# Reading a minibinder's interface with a phage protein

The target is a phage protein, and the sequence used here may represent just one domain of it.

Target sequence: MADQKFIDIKVIQGGWNVDAGQQPEQASDLYSIAQDVKHRIMESGLARRLLAERNPTLRADVLVQIEQAAEQDERIIPGSVYANETKIGTVELTAKAFDFSDSIDIEVNQ

The binding site has a helical part, running from P56 to Q72, with the acidic D61, E67 and E71 and the nonpolar L63 and V64. Beside it lie a loop containing I77 to V81, a strand containing Y82 to N84, and another loop from K96 to D99.

The binder has 65 residues and forms two helices, called helix 1 and helix 2.

Starting binder sequence: SIAEIIRTIRKIINVIKYLIIWIRQLKKEPPSNPEARSEIPKKIKEAFEELIELIIKLIKLIKSQ

Here is the predicted structure of the unmutated complex.
């Protein structure tokens, strides 16, 4: 589903797609990664599970599972994802992607 | 906190796992073209940099406990 741009990026090298005349900047690639990670977490039901879990230990475990889900994306540097619940129903992730120097912030609302 | 220390240790172990996988992949079946051949070493470099940051974070967490 979300791999159309990143398949093109892998083929081209240098972080842009095959549409050379409309090459998006690295910011477009980062947004695509962030959107794919957000959708993976939303589709997994982990954000909904976090809302329903009242046990603090189990809530922490769900956050770790969210981090692991984000790191399943091959473009994410392993070990770089931190998931924190900033308010009820909102999880903010920081992550690093290969080929990018800056962290990405991903917000998952339920 | 102890939970944060454990979380950081798990991340370190995970990074080391990927480093081993990629080093083995580079030895066993190196990519045939130059751009693809540079991709695995670049991932190794960037993951190793993250490993160093995680180790520094772990030391700080231990000292703050």
């Amino acid at each position: 589903m979300a791999d159309q741009k990143f398949i093109d990026i892998k083929v081209i090298q240098g972080g842009w797609n095959v549409d050379a005349g409309q090459q998006p900047e690295q910011a477009s690639d980062l947004y695509s990664i962030a959107q794919d990670v957000k959708h993976r977490i939303m589709e997994s039901g982990l954000a909904r599970r976090l809302l329903a879990e009242r046990n603090p230990t189990l809530r922490a475990d769900v956050l770790v599972q969210i981090e692991q889900a984000a790191e399943q994306d091959e473009r994410i540097i392993p070990g770089s994802v931190y998931a924190n619940e900033t308010k009820i129903g909102t999880v903010e992730l920081t992550a690093k992607a290969f080929d990018f120097s800056d962290s990405i912030d991903i917000e998952v609302n339920q | 906190s102890i939970a944060e220390i454990i979380r950081t240790i798990r991340k370190i172990i995970n990074v080391i796992k990927y480093l081993i996988i990629w080093i083995r992949q580079l030895k066993k079946e190196p990519p045939s073209n130059p751009e693809a051949r540079s991709e695995i070493p670049k991932k190794i470099k960037e993951a190793f940099e993250e490993l160093i940051e995680l180790i520094i974070k772990l030391i700080k967490l231990i000292k703050s406990q």

All structures and outcomes here come from a computer model, and real binding may differ. Each step makes one or more substitutions in the current lead, the best design so far, and is compared with it.

## Charged and polar positions on both helices

Step 1. What does E35S, early in the binder's helix 2, do?

Result: Predicted binding is about the same. Neither glutamate nor serine makes steady contact with the target, so removing this charge seems to matter little. The starting design remains the current lead.

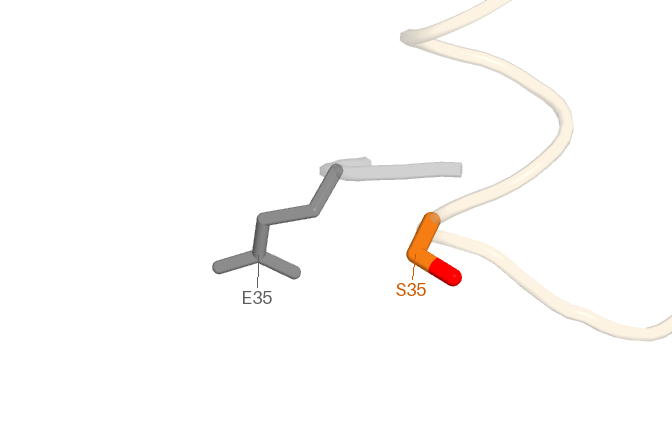
E35S, with the old binder laid onto the new pose, the old side chain in gray and the new in orange; target residues, blue in these close-ups, are too distant to be drawn. Each close-up shows one of several predicted models, with close polar atoms joined by dashes; the discussion ignores those that don't recur across predictions.

Step 2. How does the binder fare with R7Y in helix 1 and K42R in helix 2?

Result: It comes out far behind in the prediction, and the pair is dropped. In the current lead, R7 forms a salt bridge with target E67 and a hydrogen bond to the backbone of target A83, while K42 pairs with target D99. The variant cannot be placed reliably on the target. Arginine preserves the charge at 42, whereas tyrosine removes it at 7, making R7Y the likelier cause, though neither is tested alone.

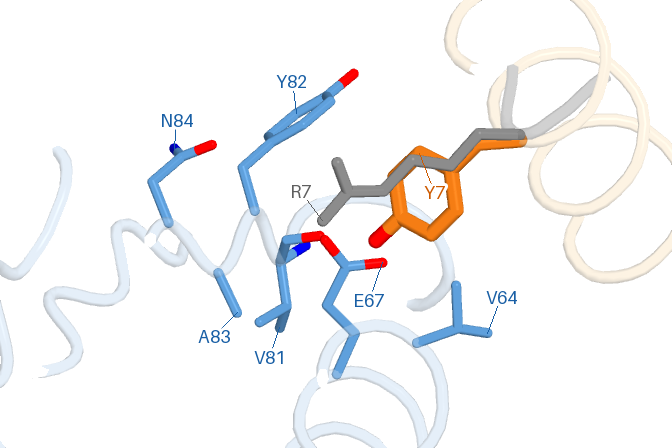
R7Y, with the variant laid onto the earlier design's pose, near target V64, E67 and V81 to N84.

Step 3. What follows from N14R in helix 1 together with K42N in helix 2?

Result: The variant is predicted to bind better and becomes the current lead. Binder N14 offers a hydrogen bond to target E71; the longer, positive R14 makes a salt bridge there and lies against target Q68. Meanwhile, position 42 gives up its salt bridge and only grazes target D99. A better match to the acidic helix plausibly explains the gain, but the two substitutions are not separated.

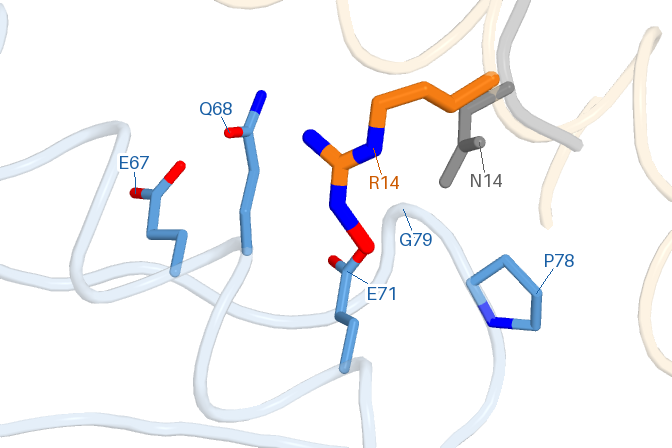
N14R beside target E67, Q68 and E71.

## Helix 2 and the target's F98–D99 loop

Step 4. Does S64A, at the far end of the binder's helix 2, make a difference?

Result: The prediction is essentially unchanged, so S64 stays. Neither side chain engages the target. Elsewhere, binder R7 settles against target V64 and binder K57 loses its hydrogen bond to target Y82, with no evident net effect.

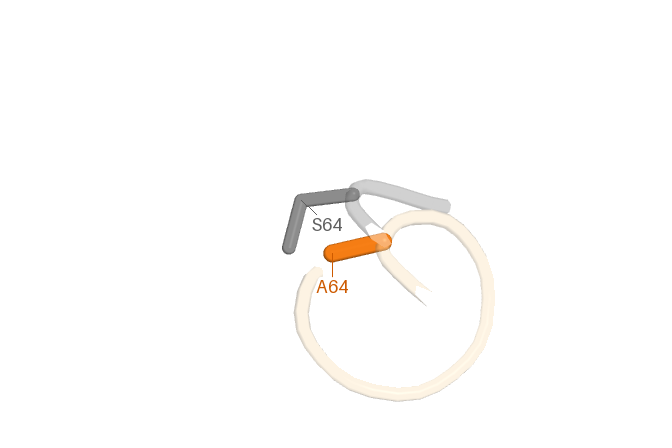
S64A, with no target residue near enough to be drawn.

Step 5. What happens when E39F and N42L put two nonpolar side chains on helix 2?

Result: Predicted affinity stays level, and neither is kept. Binder E39 has no steady partner in the current lead, while F39 rests against target F98. L42 sits against target D99 more fully than asparagine does. These contacts may be too exposed to add much, and leucine offers nothing to an aspartate's charge.

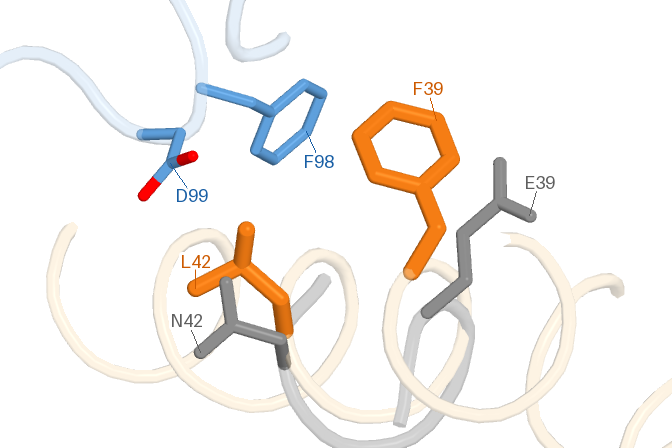
E39F and N42L next to target F98 and D99.

Step 6. How do Q25E in helix 1 and E46H in helix 2 compare with the current lead?

Result: They bring no clear predicted gain or loss and are set aside. Binder position 25 stays clear of the target. E46 lies against target F98 and hydrogen-bonds to the backbone of target D99, but also brings two negative charges close together. H46 keeps the F98 contact and loses both the bond and the repulsion, which may offset each other.

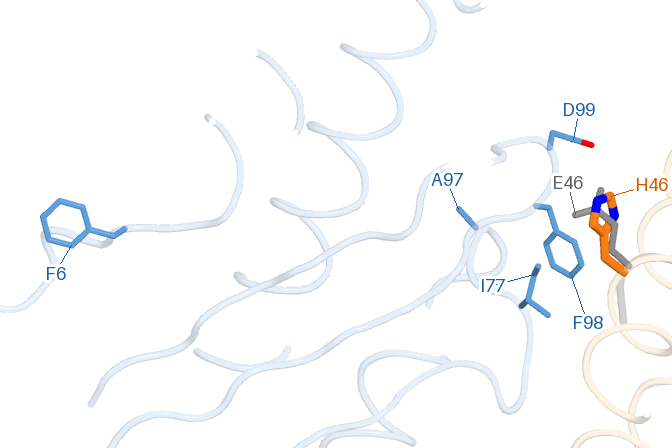
E46H among target F6, I77, A97, F98 and D99.

Step 7. What does E46H do alone?

Result: Predicted binding holds steady, and E46 stays. The histidine makes the same trade at target D99 and now touches target I77 as well as F98. Binder R7 and R10 both meet target V64, while binder K11 leaves target G79. This suggests that Q25E is not masking a benefit in step 6.

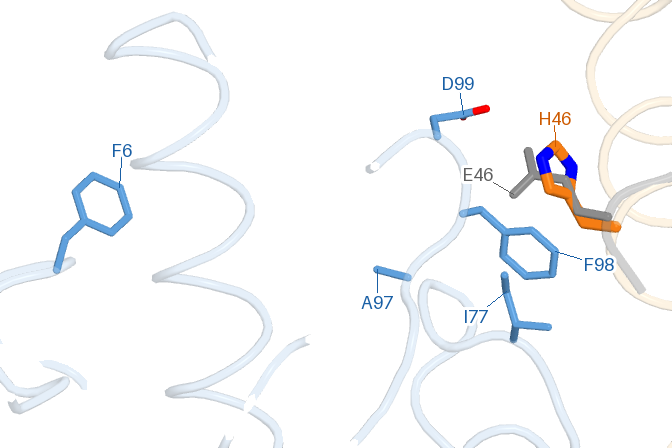
E46H as a single substitution, with target F6, I77 and A97 to D99.

## Helix 1 and the surface around target P78

Step 8. What is the effect of A3I, near the start of helix 1?

Result: Predicted affinity is higher, and this becomes the current lead. Alanine makes no steady contact, whereas the larger isoleucine just reaches target A60 and may extend the nonpolar edge of the interface. Binder R7 and R10 gain contact with target V64, and binder K57 loses its hydrogen bond to target Y82. Similar shifts bring no benefit in steps 4 and 7, so the contacts only partly explain the gain.

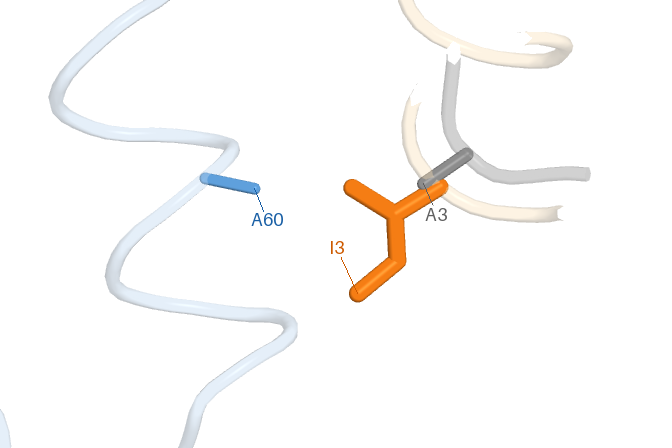
A3I next to target A60.

Step 9. How does the design respond to A47T, in the middle of helix 2?

Result: There is a large predicted loss, so A47 stays. The alanine lightly touches target I77 and F98. With threonine, the binder takes a different pose and position 47 has no steady contact. The branched side chain may not fit among these particular neighbours, although the contacts do not establish why the binder moves.

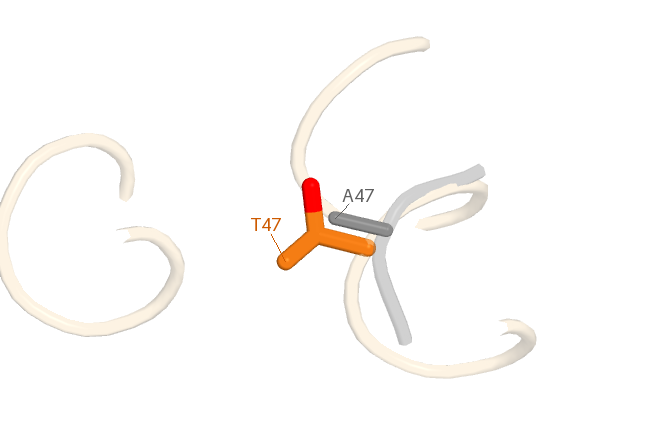
A47T, with the old binder laid onto the new pose and no target residue close enough to be drawn.

Step 10. What comes of R7W and Y18M, both in helix 1?

Result: The variant is predicted to bind far worse and is discarded. In the current lead, R7 lies along target L63 and V64 while bonding to E67 and the A83 backbone, and Y18 covers target P78. The variant has no dependable pose. Tryptophan cannot supply arginine's charge, and methionine lacks a ring to lay against proline, so either or both could be responsible.

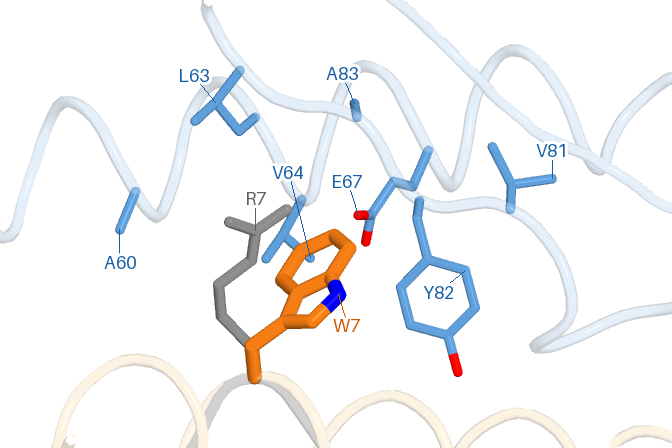
R7W, with the variant laid onto the earlier design's pose, among target L63, V64, E67 and A83.

Step 11. What about R7H and Y18F at the same positions?

Result: This pair comes out behind in the prediction and is not kept. Binder H7 still touches target V64 and hydrogen-bonds to target E67, but the salt bridge and the contacts with L63 and A83 are gone. F18 retains target P78 and adds F98, while binder W22 loses both and binder R10 leaves target V64. Every replacement of R7 accompanies a predicted loss, which points to the arginine, though each comes with another substitution.

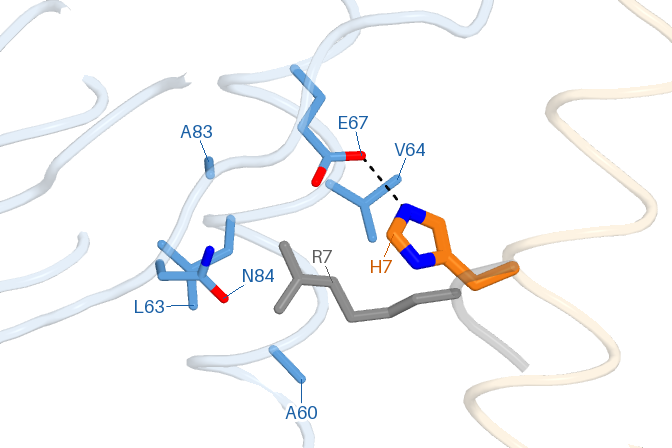
R7H facing target L63, V64, E67 and A83.

Step 12. What happens when W22F in helix 1 joins E46Q and A47T in helix 2?

Result: Together they give a predicted gain and form the new current lead. Binder F22 covers target P78 and F98, as tryptophan does, with a smaller ring. Q46 keeps the F98 contact and the backbone bond to target D99, removes the charge repulsion and adds another hydrogen bond to D99. T47 now nestles against target P78.

The same threonine causes a large predicted loss in step 9, so its effect appears to depend on its neighbours. Perhaps the smaller ring at 22 makes room for it, but no substitution here can be credited alone.

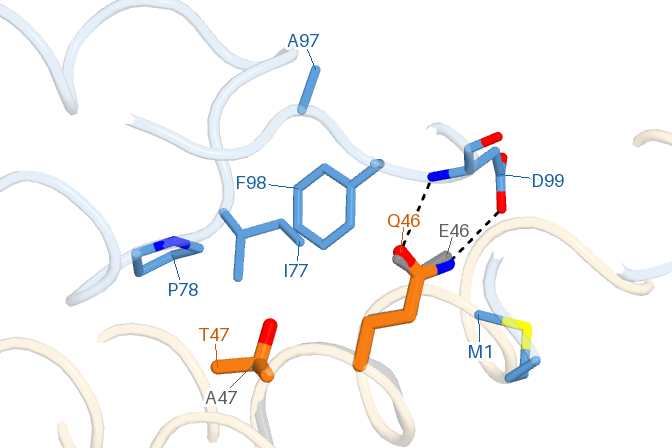
E46Q and A47T with target I77, P78, F98 and D99.

## The binder's turn and the face of helix 2

Step 13. Does reversing a charge on helix 2 with E35K matter?

Result: Predicted affinity hardly moves, and E35 stays. Lysine finds no steady partner on the target, just as glutamate and serine find none. Binder position 35 seems to lie outside the working interface.

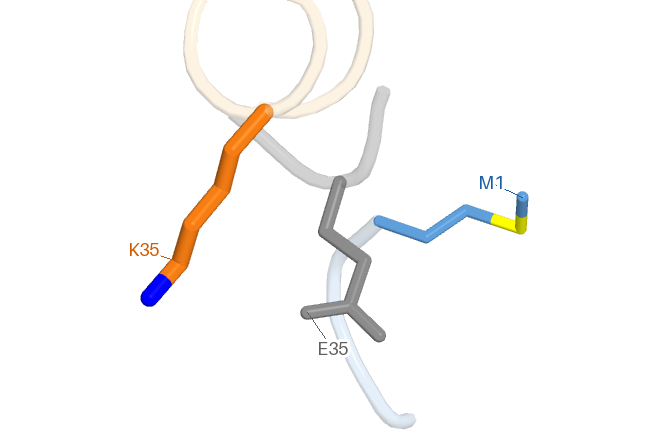
E35K with target M1.

Step 14. How does Q46H, in the middle of helix 2, fare?

Result: It ties with the current lead in the prediction and is not adopted. Histidine keeps the contact with target F98 but gives up the hydrogen bonds to target D99. Those bonds therefore look dispensable, perhaps because water can satisfy the same groups.

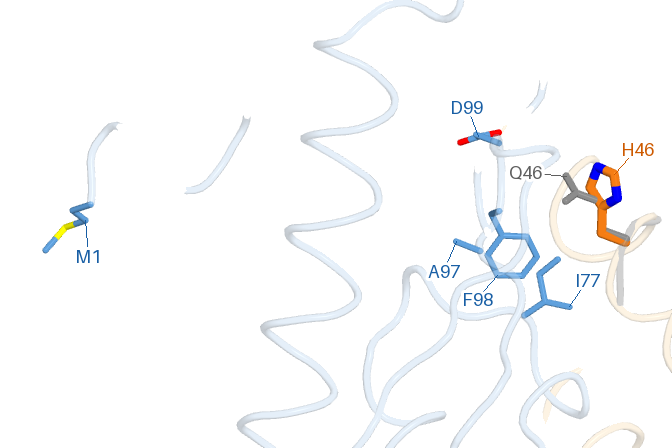
Q46H near target I77, A97, F98 and D99.

Step 15. What if Q25E in helix 1 accompanies Q46H?

Result: No real difference is predicted, and the current lead stands. Binder position 25 remains out of contact, and H46 again holds target F98 without bonding to D99. Binder E50 also loses touch with target G79, at no apparent cost.

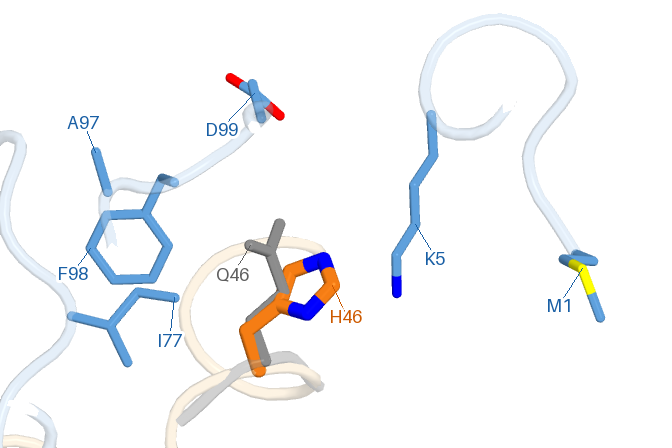
Q46H with target M1, K5, I77 and A97 to D99.

Step 16. What do E29L, in the loop between the helices, and N42L and Q46H, in helix 2, do together?

Result: The variant is level in the prediction, so none is carried forward. Binder position 29 is away from the target with either side chain. L42 loses asparagine's faint contact with target D99, and H46 retains only target F98. The leucines presumably add nothing because they have no target surface to cover.

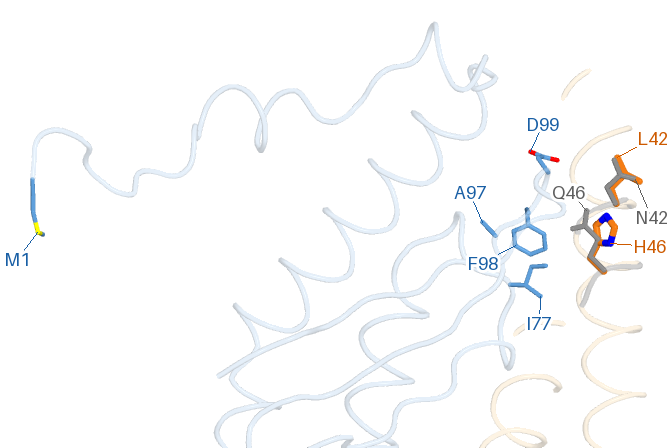
Q46H and N42L near target I77, A97, F98 and D99.

Step 17. How does helix 2 take Q46L and E50I?

Result: Predicted binding is much the same, and the current lead is retained. Binder L46 trades the hydrogen bonds to target D99 for nonpolar contact with I77, keeping F98. Binder E50 lies across target I77, G79 and S80 and forms a salt bridge with K96; isoleucine keeps only G79 and S80. Either that bridge contributes little or the new nonpolar contact compensates.

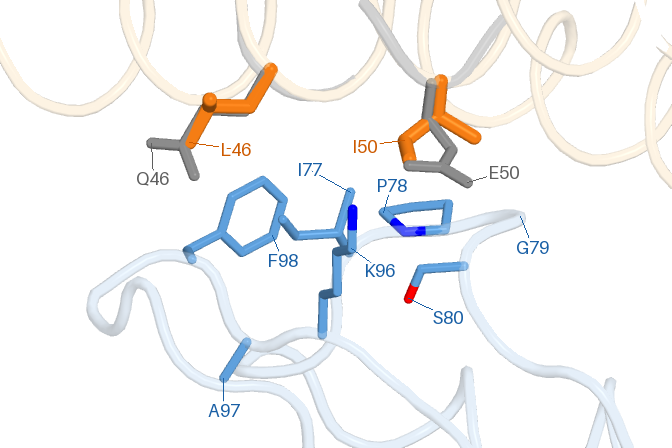
Q46L and E50I along target I77 to S80 and K96 to F98.

Step 18. What does E50P do within helix 2?

Result: Predicted affinity is lower, so E50 stays. Proline still touches target I77, G79 and S80 but loses the K96 salt bridge. Since step 17 tolerates that loss, a likelier cause is proline's disruption of helical backbone bonding. Contacts do shift widely: binder F22 leaves target P78 and F98, and binder E39 nears the like-charged target D99. New packing of binder K11 on target E67 and binder L54 on target Y82 does not appear to compensate.

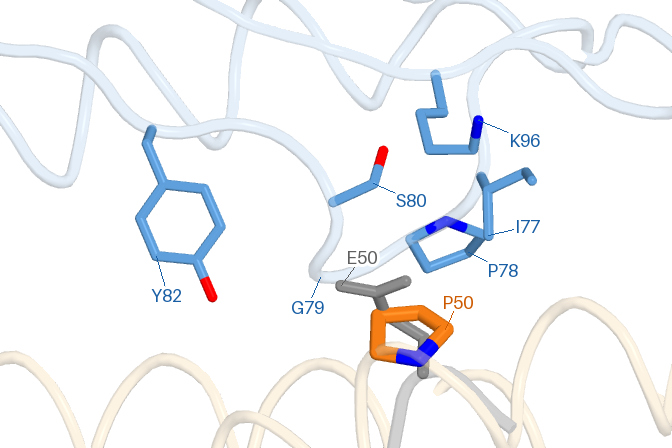
E50P beside target I77 to S80, Y82 and K96.

## The whole interface

The best design overall comes from step 12 and carries A3I, N14R, W22F, K42N, E46Q and A47T. It is predicted to bind far better than the starting design, and its interface is modelled with confidence.

Final binder sequence: SIIEIIRTIRKIIRVIKYLIIFIRQLKKEPPSNPEARSEIPNKIKQTFEELIELIIKLIKLIKSQ

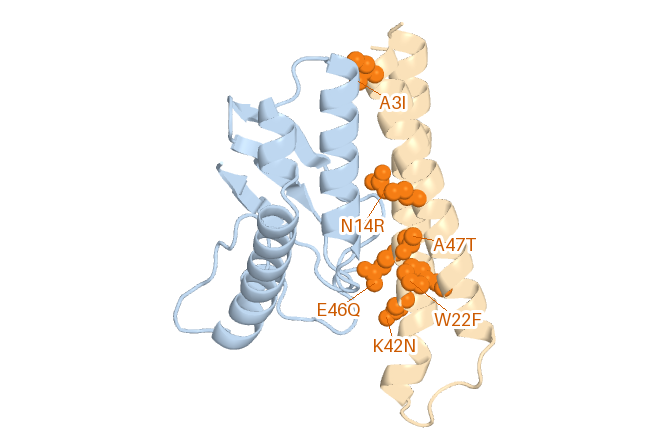
The final complex, with the target in pale blue, the binder in pale orange and the side chains that differ from the start as orange spheres.

## What this target wants from a binder

The predictions favor long, positive side chains facing the target's acidic helix. In the final model, binder R7, K11 and R14 converge on target E67, R14 also reaches E71, and R10 pairs with D61. R7 and K11 further bond to the target backbone at A83 and V81. Of these, R10 and K11 are never varied, so their roles rest on contacts alone. At the edge, isoleucine is favored over alanine at binder position 3, where it meets target P56 in this model.

Around target P78 and F98, the predictions favor closely fitted packing. Binder V15, Y18, F22 and T47 surround the proline, while F22, K43 and Q46 meet the phenylalanine. Position 46 accepts glutamine, histidine or leucine, all of which keep the F98 contact. Position 50 accepts glutamate or, alongside L46, isoleucine.

The choices to avoid, going by the predictions, are an aromatic ring in place of binder R7, proline at 50, and threonine at 47 without the accompanying changes at 22 and 46. The substitutions tried at binder positions 25, 29, 35, 39 and 64 offer no predicted advantage.